# Editing a minibinder against a Protofrankia monooxygenase

The target is the antibiotic biosynthesis monooxygenase from Protofrankia.

Target sequence: MSASSTFRIVLTQQITPGREREFEETWLQVAPDAAKQPGNLGAWLVRSTDDPSTYYIFGEWANEQAYQEFQRNPEHLEHRKRLHALRTSFSAAAGTVVAHLPGVDARTYAEQAG

Starting binder sequence: MSEEERKAKIAKLIEDYAVLQDTLDEAIAIYNNMSDKSEETRAYFEETAKDLREQMEAAAKEIELLR

Predicted complex (target, then binder):
């Protein structure tokens, strides 16, 4: 059985100045649909500390094929339209997980969040 | 269909095309940056790119029919 390594993407986005909160709210409204895509392991929306209009999205996928299926799935087109309307540019990178070392304080989110 | 409705539908399709193009650009950027492209990775990327381009072509054809 051939299986891909777990797959990670990093999307860096420049958001139209003044519309950053709108972008955050929109992402939270549409991200649950991405989370339903087979093979999605989760995602993070991160605001840059260096530039208030820069955001990083860290996407976690079981394998590259799951990510590719998400990219071509037309069911997400309307959500992408809402998000893309708020960005002025982007760049993208990807990788496969080579290793994970949990920290001494790592726990499930539910145990940590209370 | 009214003139206003036709123009609105064309505008929506132009937006669909632009977003599909952006999505394809994201997929291409990630694929091109991979240093290790297995046969499986290539096949899946090619299928994704073909699918996205077909969606773009469908939008473009519909725009042409409405003009």
């Amino acid at each position: 059985m051939s299986a891909s390594s777990t797959f990670r993407i990093v999307l860096t986005q420049q958001i139209t100045p003044g519309r950053e909160r709108e972008f955050e709210e929109t992402w939270l409204q549409v991200a649950p649909d991405a989370a339903k895509q087979p093979g999605n392991l989760g995602a993070w929306l991160v605001r840059s500390t260096d530039d208030p209009s820069t955001y990083y999205i860290f996407g976690e996928w079981a394998n590259e094929q799951a990510y590719q299926e998400f990219q071509r799935n037309p069911e997400h087109l309307e959500h992408r339209k809402r998000l893309h309307a708020l960005r002025t540019s982007f760049s993208a990178a990807a990788g496969t997980v080579v290793a994970h070392l949990p920290g001494v304080d790592a726990r499930t989110y539910a145990e940590q969040a209370g | 269909m009214s003139e206003e409705e036709r123009k609105a539908k064309i505008a929506k399709l132009i937006e669909d095309y632009a977003v599909l193009q952006d999505t394809l650009d994201e997929a291409i950027a990630i694929y091109n940056n991979m240093s290790d492209k297995s046969e499986e990775t290539r096949a899946y990327f090619e299928e994704t790119a073909k699918d996205l381009r077909e969606q773009m072509e469908a939008a473009a054809k519909e725009i042409e029919l409405l003009r």

All structures and outcomes here are computed from predictions of the interface, not measured.

## The middle of helix 1

The first design makes I14E+V19E, and the modelled interaction gets stronger. Binder V19 lies against target L77, R80 and K81. The longer glutamate keeps those neighbours and reaches target H84 with a hydrogen bond, and its charge plausibly suits the basic surroundings. Binder position 14 has no consistent partner before or after, but the edits arrive together, so neither can claim the gain alone. Both enter the template, the best design so far, on which the next is built.

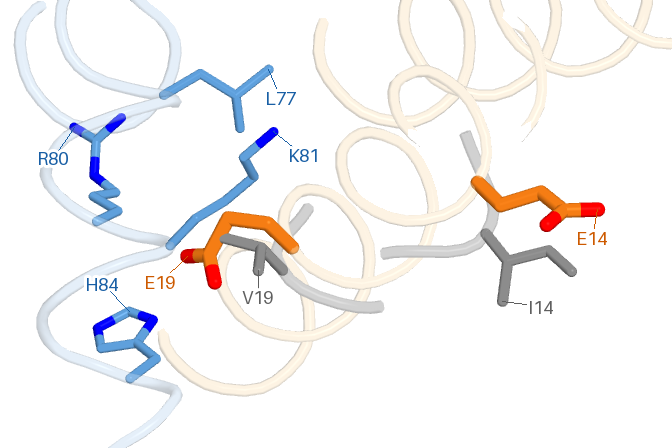
Binder edits V19E and I14E with target L77, R80, K81 and H84, showing old side chains in gray, new ones in orange and target residues in blue. These views use one predicted model apiece and draw its polar contacts as dashes; only those that persist from model to model count as bonds in the text.

## Helix 2 beside target E64 and Q65

Y44L strengthens the modelled interaction and is kept. The binder's tyrosine spreads across target E64, Q65 and Q68, whereas leucine touches only E64 and Q65. Elsewhere, binder E26 leaves target L11, and binder N33 loses its hydrogen bond to the backbone of target A92. These losses do not explain the gain, though a smaller side chain may sit more easily against this target helix.

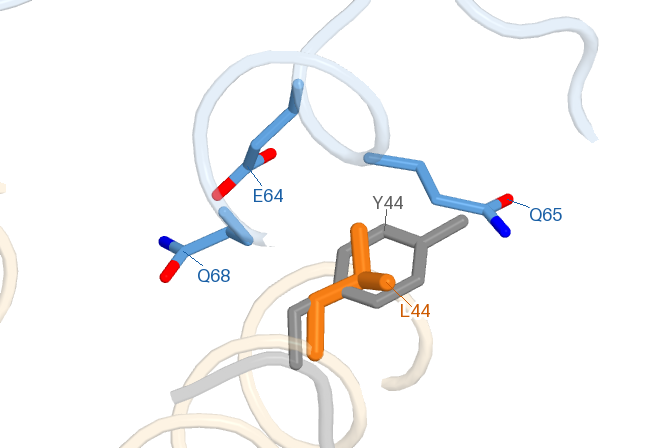
Binder edit Y44L beside target E64, Q65 and Q68.

## Across the face of both helices

With E26M+L44F, the modelled interaction becomes much weaker, and the template stands. Binder E26 normally forms a salt bridge with target R87 and rests against target F90. Methionine cannot supply that charge, while phenylalanine puts a ring back at binder position 44. Either could be costly, but the binder can no longer be placed reliably, so there are no new contacts to read.

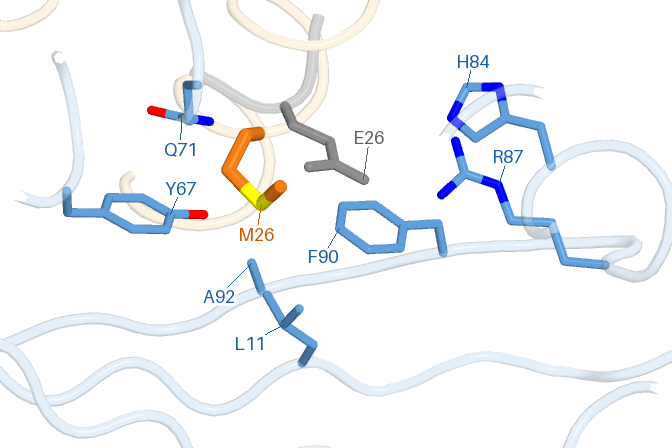
Binder edit E26M among target residues including L11, R87 and F90.

L20V+T48I greatly weakens the modelled interaction and is discarded. In the template, binder L20 touches target L77, and binder T48 hydrogen-bonds to target Q68. Valine has less reach than leucine, and isoleucine lacks threonine's hydroxyl. The prediction settles on no dependable arrangement, leaving each edit's share unknown.

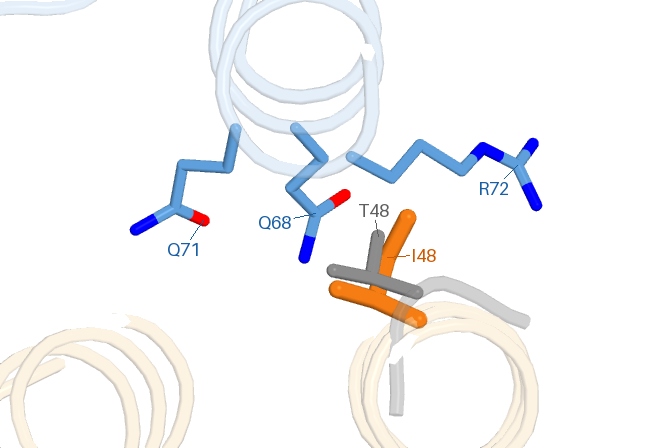
Binder edit T48I with target Q68, Q71 and R72.

E26D+T41Y gives a weaker modelled interaction, so neither edit stays. Aspartate at binder position 26 still pairs with target R87 and touches target F90. Tyrosine at binder position 41 stays against target E64 but loses the hydrogen bond that threonine made. That bond is the visible loss, although the shorter acid at 26 could also have poorer geometry.

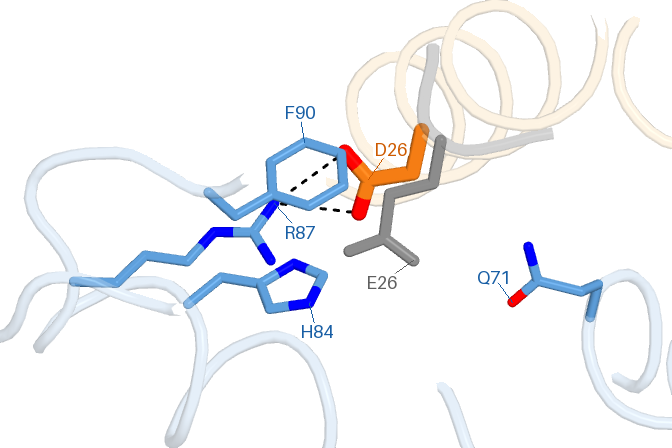
Binder edit E26D with target Q71, H84, R87 and F90.

The next design, K12E+D16W+A27Y, leaves the modelled interaction far weaker and is dropped. The template has complementary charges here, with binder K12 paired to target E78 and binder D16 to target K81. The edits reverse the lysine's charge, replace the aspartate with a bulky ring, and add another ring at binder position 27, where alanine had no regular contact. Lost charge pairing is a reasonable suspect, but the binder's placement is too uncertain to confirm it.

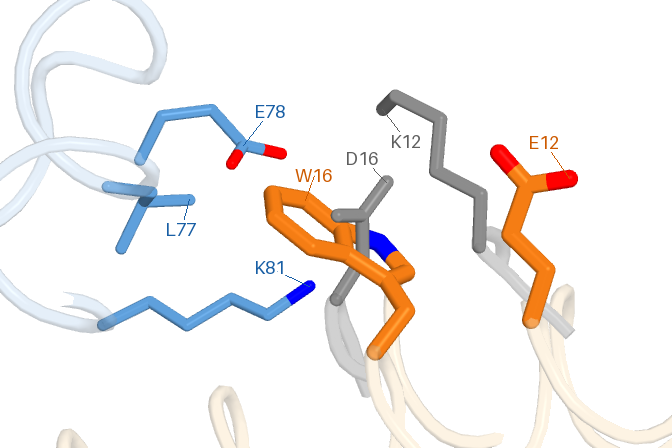
Binder edits D16W and K12E near target L77, E78 and K81.

D22A+T41G+T48E weakens the modelled interaction and is also set aside. Alanine removes binder D22's hydrogen bond to target H84 and its salt bridge to target R87. Binder G41 only grazes target E64, and binder E48 touches target Q68 without threonine's hydrogen bond. Binder I30 gains contact with target I9, apparently too little to offset polar losses at every edited site.

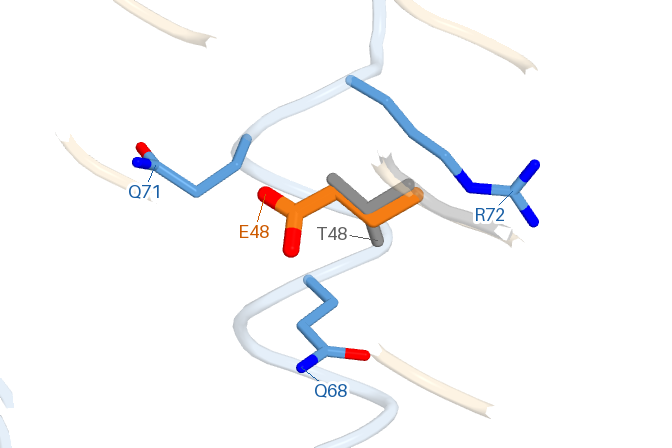
Binder edit T48E beside target Q68, Q71 and R72.

## Binder position 19 and the target helix around K81

E19F alone makes the modelled interaction weaker, so glutamate remains. The ring meets the same target residues, L77, R80, K81 and H84, but cannot make glutamate's hydrogen bond to the histidine. Binder E26 regains target L11, while binder L20 parts from target L77 and binder Q55 from target P74. Such scattered changes suggest that the binder shifts to accommodate the ring.

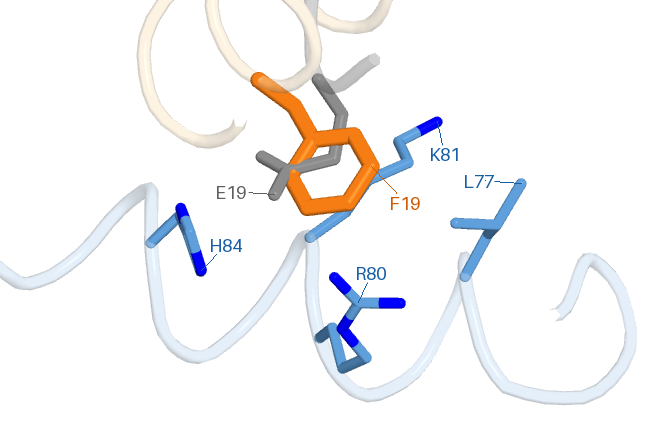
Binder edit E19F against target L77, R80, K81 and H84.

After E19K+I30K, the modelled interaction is much weaker, and the template is unchanged. One lysine replaces an acid next to target R80 and K81, and the other replaces binder I30's nonpolar contact with target A92. Charge repulsion and the cost of burying a charge are both plausible, though no trustworthy complex emerges to distinguish them.

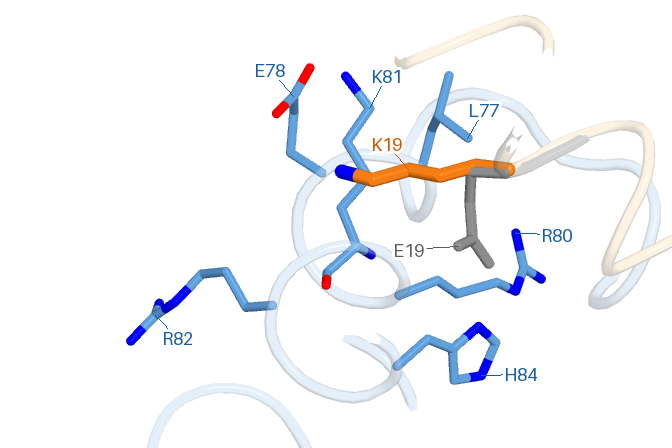
Binder edit E19K laid onto the earlier design's pose, with target residues including R80, K81 and H84.

E19V+L44N leaves the modelled interaction about the same and is not adopted. Binder V19 keeps target L77, R80 and K81 but loses H84, and binder N44 keeps target Q65 but loses E64. Meanwhile, binder E15 and D16 settle against target K81, and binder T23 against target R80. These gains may balance the losses, and glutamate's hydrogen bond at position 19 looks dispensable in this setting.

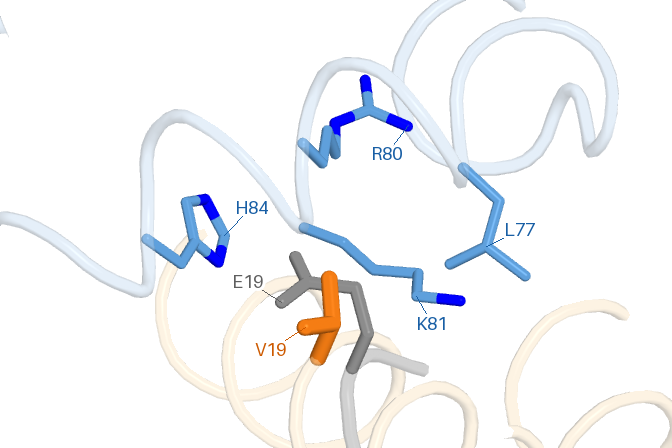
Binder edit E19V with target L77, R80, K81 and H84.

## The start of helix 2

E40D makes no appreciable difference to the modelled interaction, and the template retains glutamate. Neither acid at binder position 40 holds a steady contact with the target. Shortening an unengaged side chain while preserving its charge presumably gives the interface little to respond to.

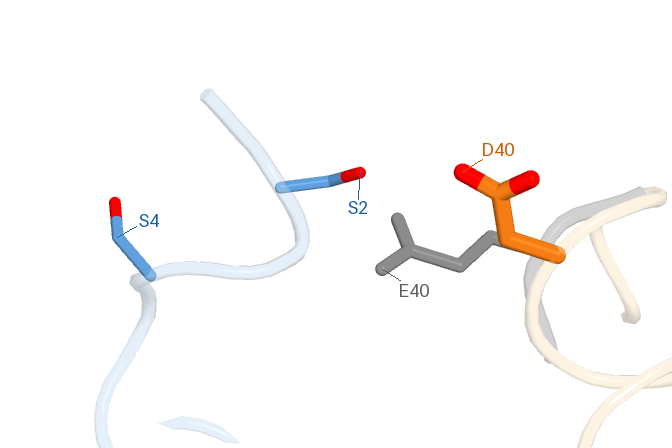
Binder edit E40D with target S2 and S4.

## The target helix from E64 to R72

With A27E, the modelled interaction grows stronger, and the edit joins the template. Binder A27 had no lasting partner, but glutamate reaches target Y67, Q68 and Q71, hydrogen-bonding to each and lying against Y67 and Q71. Binder I30 also picks up target I9. A carboxylate is a good acceptor for tyrosine hydroxyls and glutamine amides, so the likely benefit is that it engages a polar cluster beyond alanine's reach.

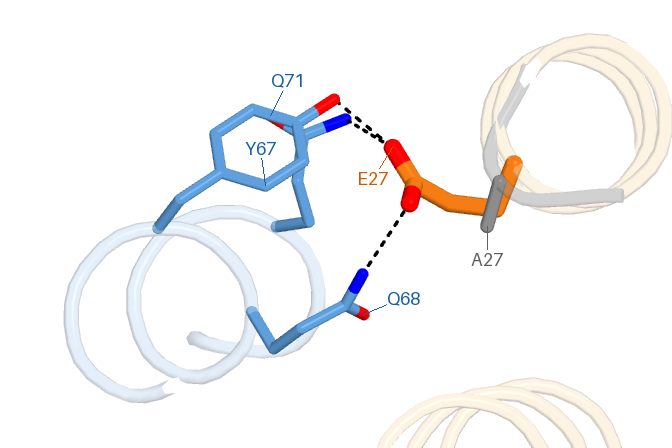
Binder edit A27E with target Y67, Q68 and Q71.

T41S+R42I+E47K also yields a stronger modelled interaction, and all three carry forward. Binder S41 preserves the hydrogen bond to target E64, and binder position 42 remains unengaged. Binder K47 still lies against target R72, but now sets a like charge where there was a salt bridge. Binder D51 loses its own bridge to that arginine, and binder Q55 leaves target P74. The visible gain is a hydrogen bond from binder E26 to target Q71, so the contacts explain this outcome poorly.

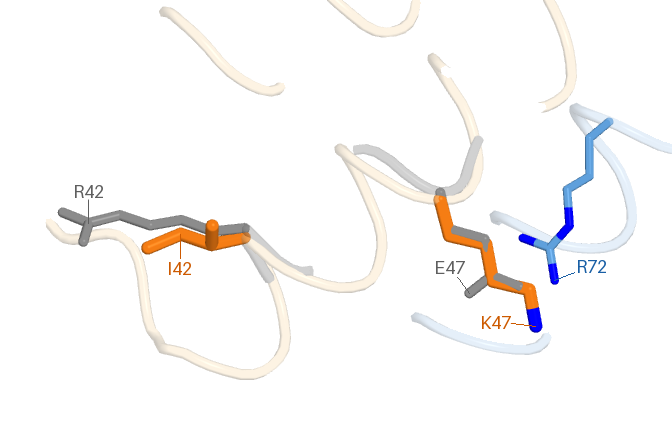
Binder edits E47K and R42I with target R72.

## Along helix 1 to the loop

E19W sharply weakens the modelled interaction and is not retained. Binder E19 fits among target L77, R80, K81 and H84, whereas the tryptophan design has no well-defined position on the target. Taken with the phenylalanine result, this suggests that the site has limited room for an aromatic ring.

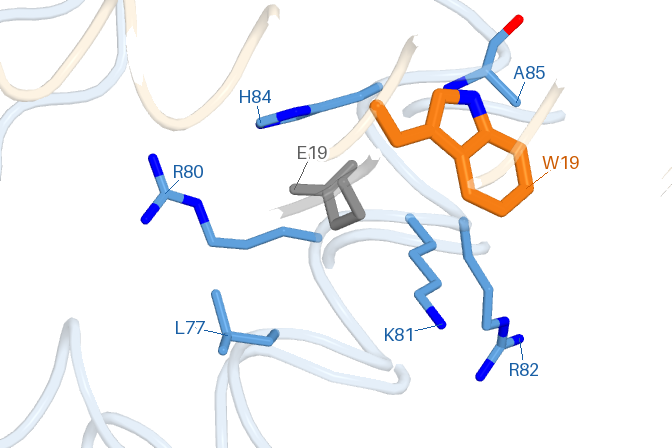
Binder edit E19W among target residues including L77, R80, K81 and H84.

K12R+M34F produces a much weaker modelled interaction, and the template holds. Although arginine preserves the charge, binder R12 loses the salt bridge to target E78 and only brushes target K81. In the binder's loop, M34's marginal contact with target E64 gives way to F34 against target A94. Binder N33 gains a hydrogen bond to the backbone of target A92, while binder T23 leaves target Q71. The loop may gain its contacts at the expense of helix 1, but the edits cannot be separated.

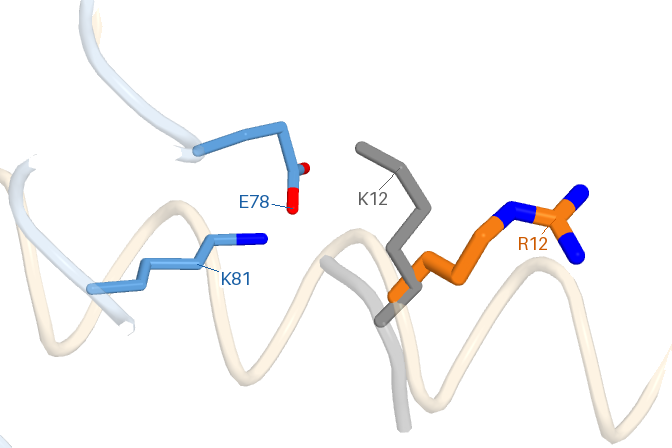
Binder edit K12R near target E78 and K81.

## Polar contacts around target Q68, R72 and R87

T48E, now on its own, makes the modelled interaction far weaker, so threonine stays. In this template, binder T48 hydrogen-bonds to target Q68 and R72 and lies against the arginine. An acid might seem a natural partner for arginine, yet the predicted complex becomes unreliable. The site probably favors threonine's compact shape and hydroxyl over a long, charged side chain.

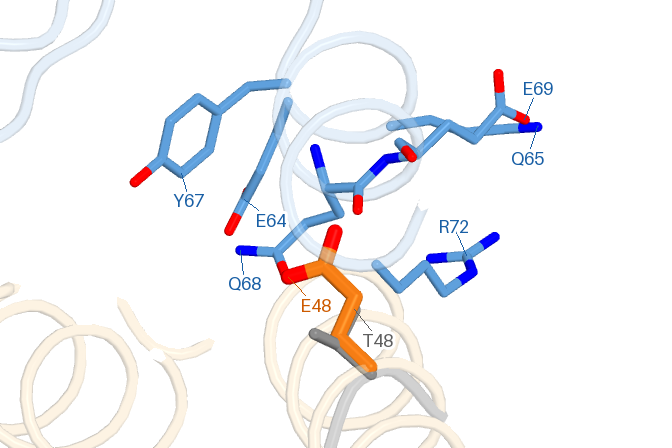
Binder edit T48E laid onto the earlier design's pose, with target residues including Q68, E69 and R72.

With E26K+M34K+T48I, the modelled interaction weakens, and none of the edits is kept. Binder K26 touches target F90 and A92 but gives up the bonds to target Q71 and R87. Binder I48 meets target Q68 and R72 without hydrogen bonding. Further hydrogen bonds vanish from binder D22, E27 and S41 to target H84, Q68 and E64, respectively. Salt bridges form from binder K34 to target E64 and binder D51 to target R72, and binder Q55 regains target P74, but these apparently cannot replace the lost polar network.

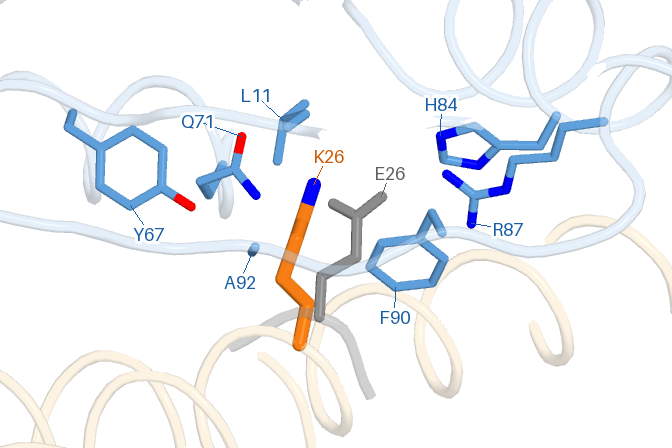
Binder edit E26K with target residues including Q71, R87, F90 and A92.

E19V+D22S strengthens the modelled interaction and becomes the template. Binder V19 gives up the hydrogen bond to target H84 but this time still touches it, along with target L77, R80 and K81. Binder S22 trades aspartate's salt bridge with target R87 for a hydrogen bond, and both bonds to and nestles against target H84. Binder D16, D25 and L44 gain packing against target K81, F90 and Q68, respectively. The smaller pair may let the surfaces sit closer, though neither edit is tested alone.

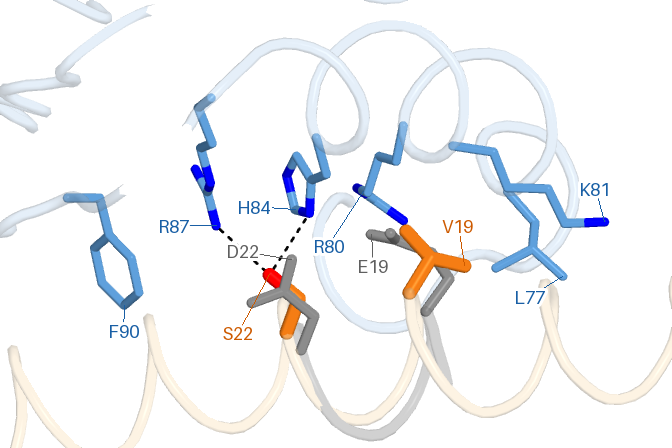
Binder edits E19V and D22S with target L77, R80, K81, H84, R87 and F90.

## The whole interface

That design is the best overall, with a modelled interaction far stronger than the starting binder's and a confidently predicted interface. It carries I14E+D22S+A27E+T41S+R42I+Y44L+E47K, with binder position 19 back at its original valine.

Final binder sequence: MSEEERKAKIAKLEEDYAVLQSTLDEEIAIYNNMSDKSEESIALFEKTAKDLREQMEAAAKEIELLR

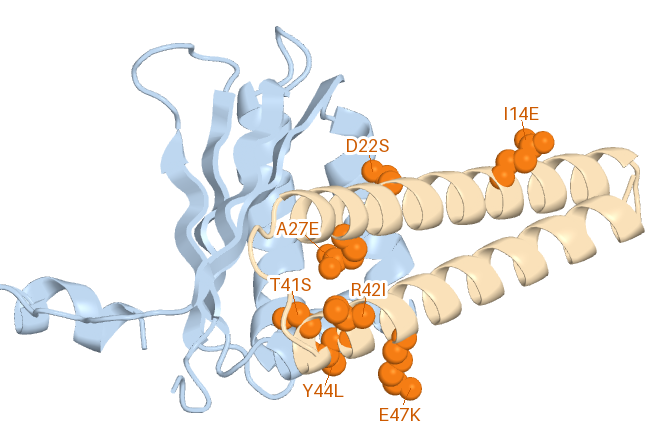
The whole final complex, with the target in pale blue, the binder in pale orange and side chains that differ from the start as orange spheres.

On binder helix 1, the predictions favor well-placed polar groups. The clearest case is glutamate at 27, facing target Y67, Q68 and Q71. Evidence from combined edits also supports glutamate at 26 for target Q71 and R87, serine at 22 for target H84 and R87, and lysine at 12 and aspartate at 16 for target E78 and K81. Binder position 19 accepts valine or glutamate, while binder L20 and I30 supply nonpolar contact with target L77 and with target Y67 and A92.

On binder helix 2, the predictions favor modest size: leucine over tyrosine at 44, threonine at 48 for target Q68 and R72, and probably a small hydroxyl-bearing side chain at 41 for target E64. Salt bridges to target R72 appear optional.

The clearest things to avoid are aromatic rings at binder position 19 and glutamate at 48. Designs that replace binder E26 or K12, or put isoleucine at 48, also have weaker predicted interactions, though always alongside other edits. Overall, the models of this target favor side chains of a suitable length to make hydrogen bonds over added bulk or charge matching alone.